# Edits to a minibinder against a Streptomyces acyl carrier protein

Target, an acyl carrier protein from Streptomyces: MGGLVRFHVAARSLNRRMQHPLRTRESLLIATDVVNQLLVQRFGVAASRVEDGAPLGSLGLDSLALEELRLLIEDRLDIDLDAVELTPRDTVGRLVTVVGREVVT

Starting binder, 79 residues: SPLSGAIIYQSPLRPNVVIINIPLSGGNRLDVRVAKDESGEVVVFVKIKYEREPTEEERREIMEGIEEAVKEALKLLSQ

Co-folded model of the target and the binder:
């Protein structure tokens, strides 16, 4: 590999998958906090612009930023988002929802 | 082929990102995503998934898989 290349590496254990109905509300709160914090602190999004209906692209996140965001969320919450395709057309609210589904699974 | 059994995906909505998912020995799996930014810089995102701690031989397989996935992704991104 030549030239300018940056690597982001993560390792995940597959052994801890379970879903718990009584935790759905708590998982959404955790997901909301993590997503909002990352958008504001790591991607420079003004907190007032982080609204459920806001498309991620309207907040300045392109495809590269979305892949970085995916890994940061996965690392923070120890979850797997491989099955979720994130595009700039996805809203903050949808992202929080799909992340929240994975927090206790 | 080091990429035997790999699933390679490049979304029309995100043509600057290539995703390669590789099943490996011992139940290990790789998810390698290679993105090219507007300046032409390459960023590689690697996730290594395992059910138990990989052995030394499995770790070598993982490293080889990453290298081959990046090479393939870069080839696809150069088109």
């Amino acid at each position: 590999m030549g030239g300018l290349v940056r690597f982001h590496v993560a390792a995940r254990s597959l052994n801890r998958r379970m879903q718990h109905p009584l935790r759905t509300r708590e998982s959404l709160l955790i997901a909301t906090d993590v997503v909002n914090q990352l958008l504001v602190q790591r991607f420079g999004v003004a907190a007032s612009r982080v609204e459920d209906g806001a498309p991620l692209g309207s907040l300045g996140l392109d495809s590269l930023a979305l892949e970085e965001l995916r890994l940061l969320i996965e690392d923070r919450l120890d979850i797997d988002l491989d099955a979720v395709e994130l595009t700039p057309r996805d809203t903050v609210g949808r992202l929080v929802t799909v992340v929240g589904r994975e927090v206790v699974t | 082929s080091p990429l035997s059994g790999a699933i390679i995906y490049q979304s029309p909505l995100r043509p600057n990102v290539v995703i390669i998912n590789i099943p490996l020995s011992g139940g290990n799996r790789l998810d390698v995503r290679v993105a090219k930014d507007e300046s032409g810089e390459v960023v590689v995102f690697v996730k290594i998934k395992y059910e138990r701690e990989p052995t030394e031989e499995e770790r070598r397989e993982i490293m080889e898989g990453i290298e081959e996935a990046v090479k393939e992704a870069l080839k696809l991104l150069s088109q």

The site combined a target strand, V5 to R12, with a helical surface where nonpolar L64 and L71 lay among acidic E67, E68 and E74, near loop residues D80 and D82. The binder's fourth strand paired with the target strand through backbone hydrogen bonds, while its F45, R33, K47 and K49 met the helical surface and acidic loop.

All structures and outcomes here were computed, and none was measured. Each candidate edited the binder's best sequence so far, called the parent sequence.

## The pairing strand and its neighbours

When L to K at position 13 and F to I at position 45 were introduced, predicted binding was essentially unchanged. Binder I45 kept contact with target H8, E67 and L71 but lost L64 and E68, and loop residue K13 only grazed the target. Binder A35 picked up target L64, perhaps compensating. The parent sequence stayed.

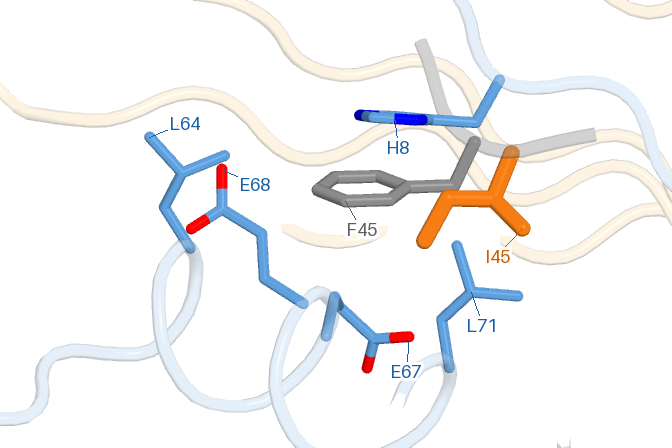
F to I at position 45, old side chain gray and new orange, with target H8, L64, E67, E68 and L71 in blue. Dashes in these pictures mark polar contacts in a single prediction; the description keeps to bonds found in a majority of the models.

V to S at position 42 with R to E at position 52 may have rendered the binder less potent, by prediction. No reliable pose emerged. Binder V42 had rested against target V5, which polar serine would probably cover poorly; position 52 had no lasting contact. Both edits were dropped.

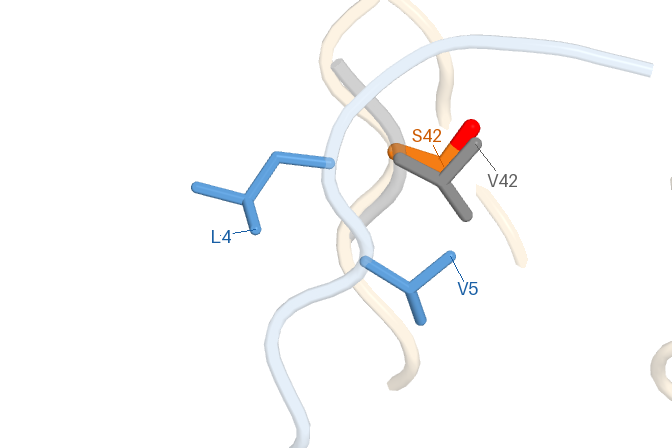
V to S at position 42, beside target L4 and V5.

Probably, Y to M at position 9 with D to R at position 37 left modelled binding about as tight. Binder M9 lost the hydrogen bond to target E85. Binder R37 gained a salt bridge to target D62 but approached positive R6, so gains and losses may have cancelled. Neither edit was kept.

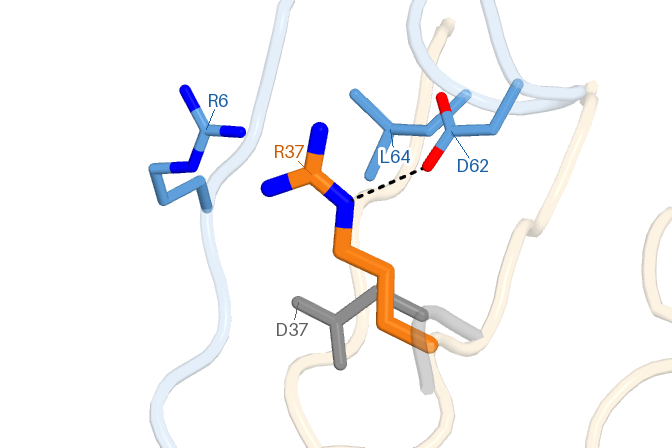
D to R at position 37, near target R6, D62 and L64.

As I read it, N to Q at position 16 with V to M at position 46 was a large predicted loss. The complex could not be placed with confidence. Binder N16 had only brushed target S63, whereas V46 lay mid-strand against target V9, where methionine's weaker strand preference may have hurt.

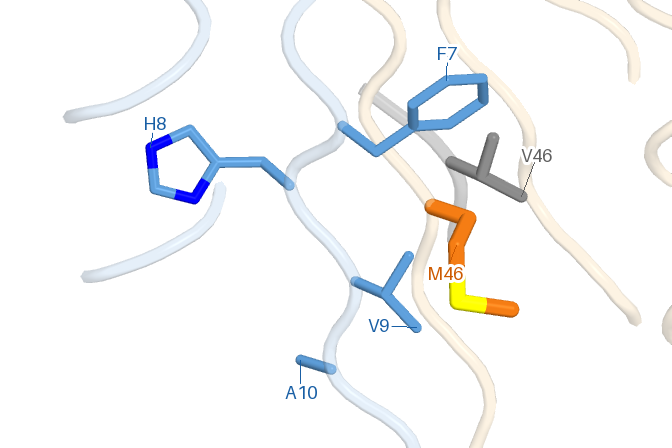
V to M at position 46, opposite target F7 to A10.

The next candidate combined R to A at position 33, V to W at 44, I to Y at 48 and R to Q at 52: likely a far poorer binder in the model. Its pose was uncertain. Alanine could not retain the salt bridges to target E67 and D82, and the new aromatics may have crowded target F7 and A11.

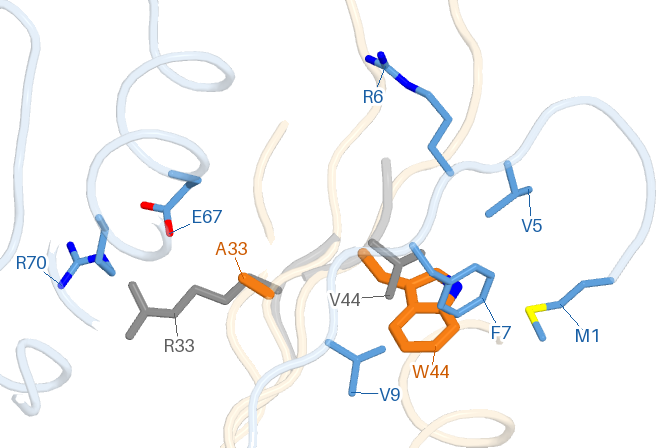
V to W at position 44 and R to A at 33, laid onto the earlier pose, with target residues including F7, E67 and R70.

## The sheet face and the target helix

Consider R to K at position 29 with F to T at position 45, which greatly improved predicted binding. Binder K29 formed a salt bridge to target D82, where arginine had made no lasting contact. Binder T45 gave up the helix and only skimmed target H8. The pose shifted, moving binder Y9 from target E85 onto S63, L64 and E67. A small polar residue at 45 may have allowed this reseating, though neither edit was tested alone. This became the parent sequence.

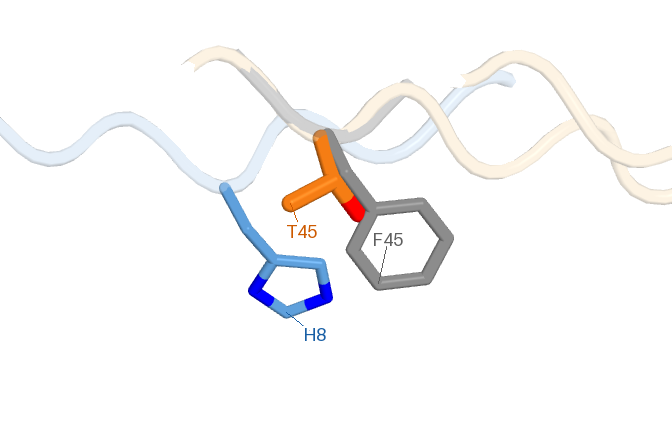
F to T at position 45, beside target H8, with the old binder laid onto the new pose.

When L to I at position 13, N to H at 21, V to P at 43 and T to N at 45 were introduced, predicted binding weakened. Binder H21 kept the hydrogen bond to target E67, and the other edited positions remained marginal. Their contacts explained little, although proline and asparagine both tend to destabilize strands. The parent sequence stayed.

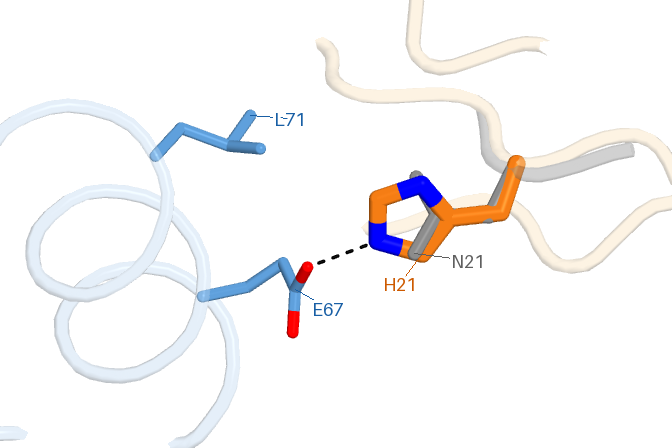
N to H at position 21, near target E67 and L71.

Y to N at position 9, I to L at 19, V to Y at 44 and K to A at 49 may have rendered the binder far less potent, as modelled. Binder N9 lost target S63 and E67, L19 lost target L71, and A49 lost the salt bridges to target E74 and D82. Binder Y44 preserved the backbone pairing, so thinner helix coverage and lost charge seemed likelier causes.

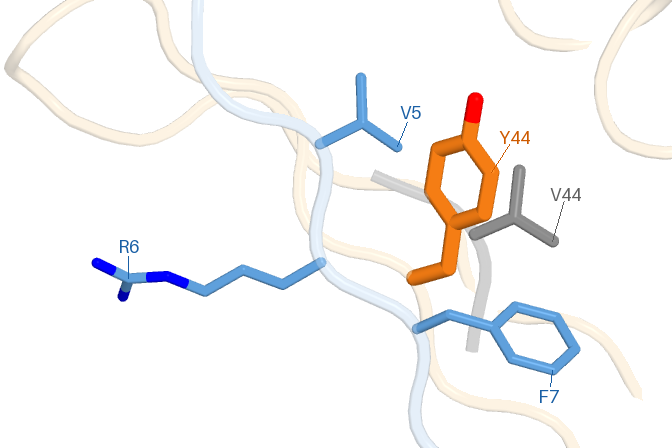
V to Y at position 44, against target V5, R6 and F7.

## The loops and the strand's end

Probably, R to M at position 14, K to P at 49, Y to V at 50 and E to Y at 51 left predicted binding far looser. No dependable pose remained. The edits removed the charges that had paired with target E68, E74, D82 and R16, and proline may have distorted the strand.

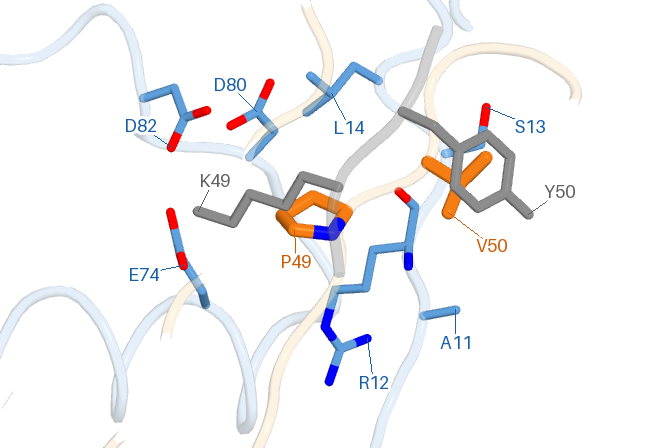
Y to V at position 50 and K to P at 49, laid onto the earlier pose, near target A11 to L14, E74, D80 and D82.

In my view, L to R at position 13, V to R at 17, N to M at 21 and I to W at 48 amounted to a large predicted loss. The binder found no settled placement. Its R17 put charge where valine had covered target L64, M21 gave up the amide that bonded to target E67, and W48 was perhaps too bulky beside target A11.

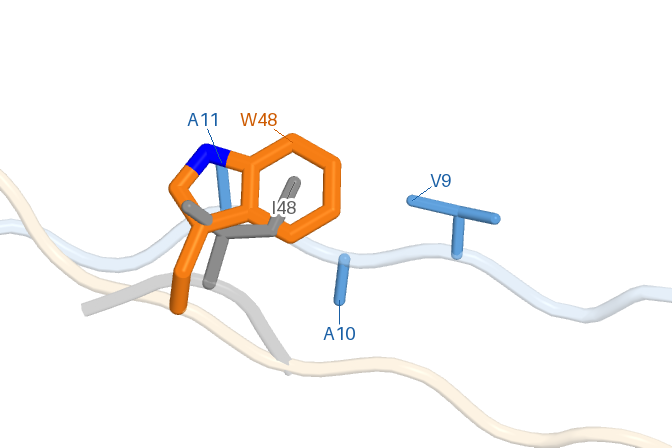
I to W at position 48, laid onto the earlier pose, opposite target V9, A10 and A11.

Next came N to S at position 21 with I to V at 48: likely a much poorer binder by computation. Binder S21, being shorter, no longer reached target E67. Binder V48 still touched target A11 but lost its backbone bonds to A10 and R12, and the binder's K29 bridge to target D82 disappeared. The lost E67 bond may have unsettled the wider interface.

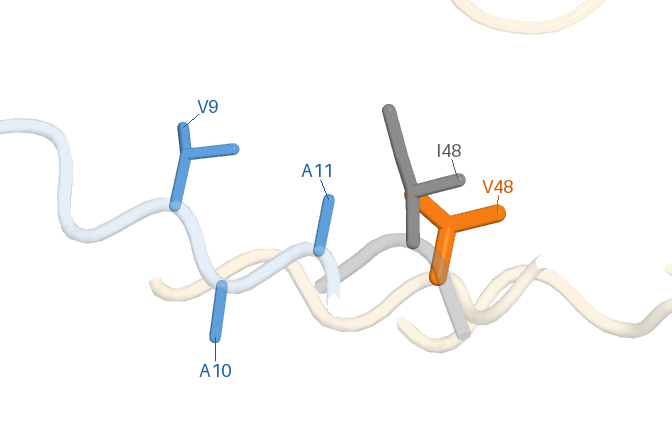
I to V at position 48, beside target V9, A10 and A11.

Consider R to Q at position 14 with I to V at 48, which sharply worsened predicted binding. The pose became unreliable. Glutamine could not keep the salt bridge to target E68, which may have mattered in this parent sequence, but the two edits' effects could not be separated.

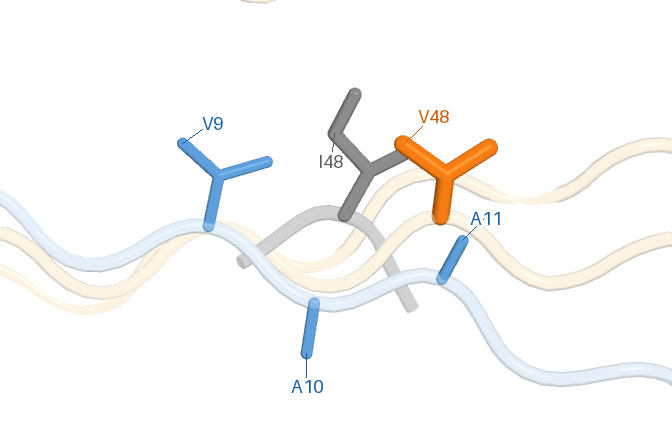
I to V at position 48, with target V9 to A11.

When R to S at position 14, V to A at 17, I to V at 19 and V to L at 42 were introduced, predicted binding fell steeply. No convincing complex formed. The first three edits all shortened side chains that had covered target L64, plausibly leaving it exposed.

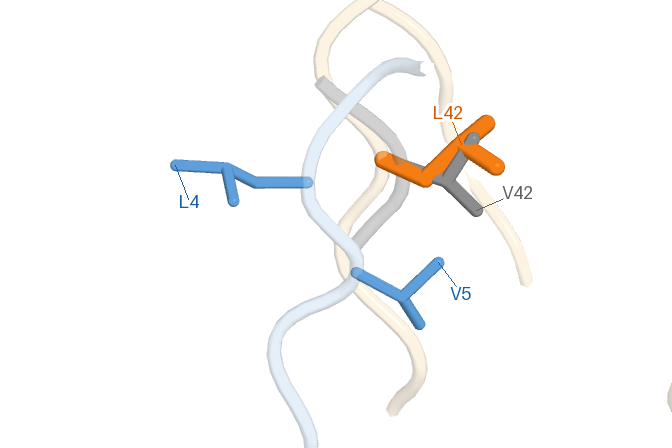
V to L at position 42, laid onto the earlier pose, beside target L4 and V5.

## Around the acidic patch

G to K at position 5, Y to F at 9, Q to P at 10 and D to N at 31 may have rendered the binder far less potent in the model. The pose was unresolved. Neutralizing binder D31 should have eased repulsion from target E67, E74 and D82, so the contacts explained little; losing glycine or adding proline may have strained the binder's loops.

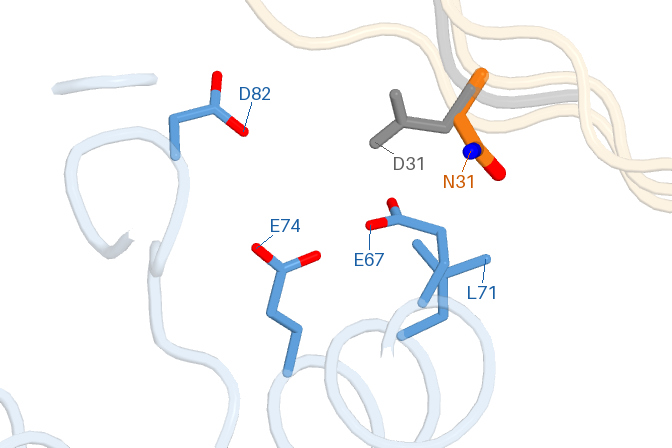
D to N at position 31, laid onto the earlier pose, near target E67, L71, E74 and D82.

Probably, S to D at position 11 with N to R at 21 left modelled binding much weaker. No pose was trustworthy. Aspartate put a negative charge where serine had hydrogen-bonded to target D62, and arginine may have been too long for the space beside target E67.

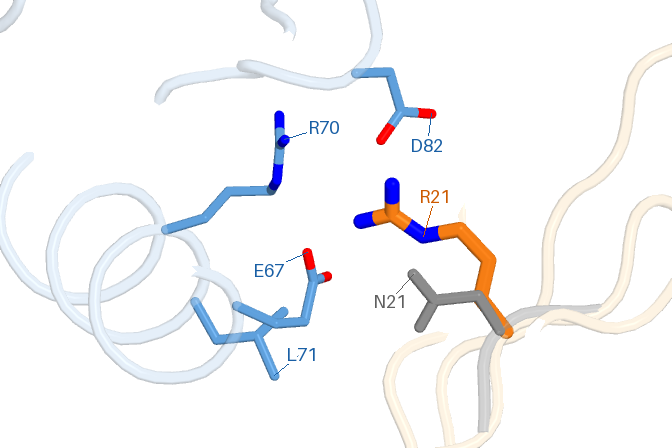
N to R at position 21, laid onto the earlier pose, near target E67, R70, L71 and D82.

## The strand's ends and the flanking loop

As I see it, E to D at position 41, I to V at 48, Y to L at 50 and R to E at 60 made a predicted loss. Binder D41 kept its salt bridge to target R6, V48 kept its pairing, and helix position 60 stayed clear of the target. Binder L50 retained its backbone bonds but lost tyrosine's packing against target A11, R12 and S13, a possible but unisolated cost.

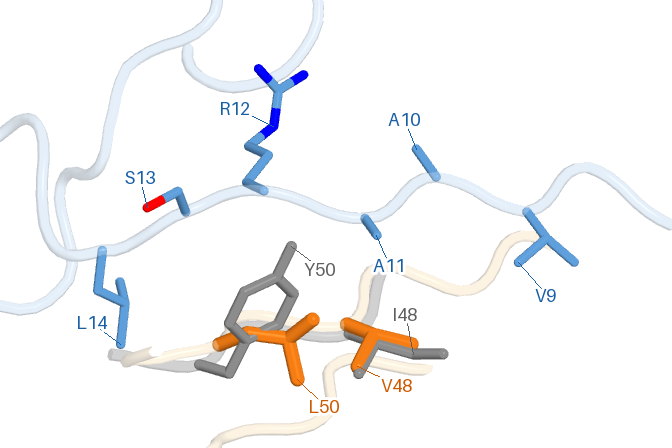
Y to L at position 50 and I to V at 48, along target V9 to L14.

Then came L to N at position 13 with I to V at 48: likely a better binder, as computed. Binder N13 hydrogen-bonded to target D62, which leucine had only grazed, while V48 reproduced isoleucine's contacts. The polar partner for D62 seemed the likelier source of the gain. Both edits entered the parent sequence.

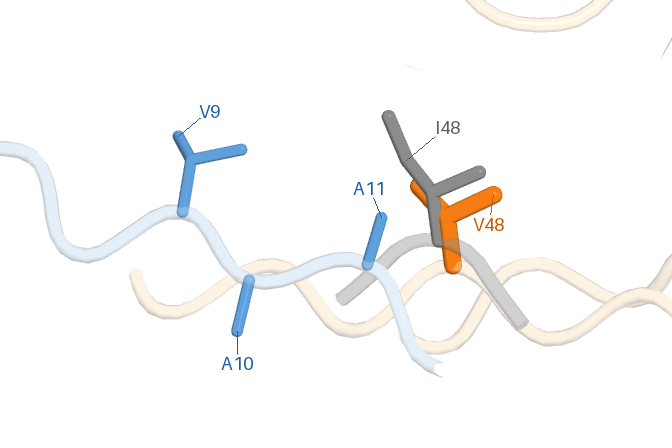
I to V at position 48, facing target V9, A10 and A11.

Consider Q to H at position 10, R to Q at 14, Y to V at 50 and E to R at 51, which together improved predicted binding. Binder Q14 traded the salt bridge to target E68 for a hydrogen bond and settled against L64. Binder V50 kept only its backbone pairing with target L14, and H10 and R51 made little or no contact. Binder Y9 regained target S63, and I19 regained target L71, so better helix coverage may have outweighed the losses. All four edits were carried forward, although Q14 and V50 had each appeared in unsuccessful combinations.

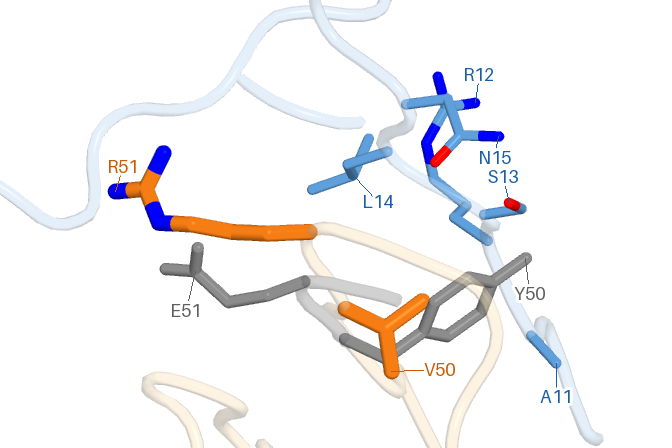
Y to V at position 50 and E to R at 51, along target A11 to N15.

When I to A at position 19, E to R at 41, V to A at 43 and V to I at 50 were introduced, predicted binding was greatly weakened. Binder A19 lost target L64, E67, E68 and L71, the pose shifted, and binder Y9 left the helix too. Binder I50 restored pairing with target R12, apparently too little to offset that lost coverage.

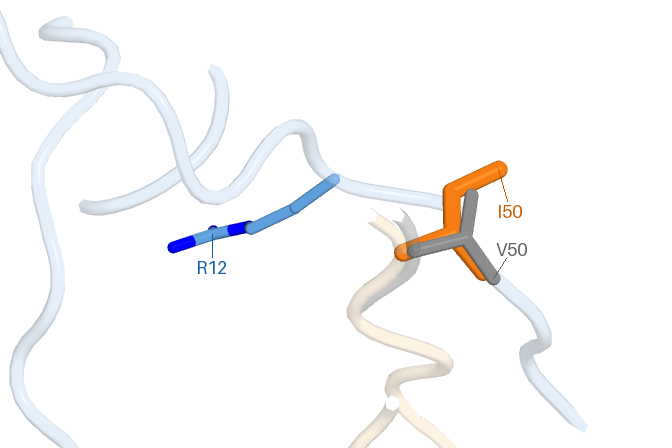
V to I at position 50, beside target R12, with the old binder laid onto the new pose.

## What the target favored

The best design carried K29, T45, N13, V48, H10, Q14, V50 and R51. It was predicted to bind far better than the start, with a confidently modelled interface.

Final sequence: SPLSGAIIYHSPNQPNVVIINIPLSGGNKLDVRVAKDESGEVVVTVKVKVRREPTEEERREIMEGIEEAVKEALKLLSQ

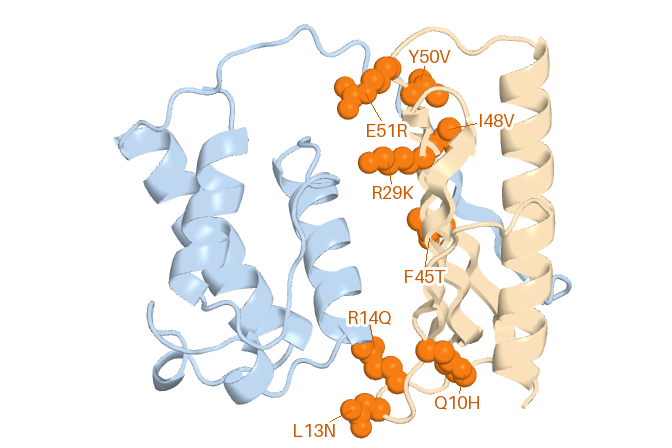
The final complex, target pale blue and binder pale orange, with side chains that differ from the start as orange spheres.

The predictions favored a regular binder strand paired with target L4 to L14, with valines at 42, 44, 46, 48 and 50 and a small threonine at 45. Over the target's L64 helix, they favored the packing of binder Y9, V17 and I19. Target acids were matched by neutral hydrogen-bonding side chains on the binder: S11 and N13 for D62, Q14 for E68, and N21 for E67. Positive binder residues at 29, 33, 47 and 49 supplied the salt bridges.

The predictions disfavored candidates with proline in the pairing strand, large aromatics at 44 or 48, shorter side chains at 19, acid at 11, or replacements for N21 or K49. Every edit was tested in company, so these preferences remained inferences from combinations.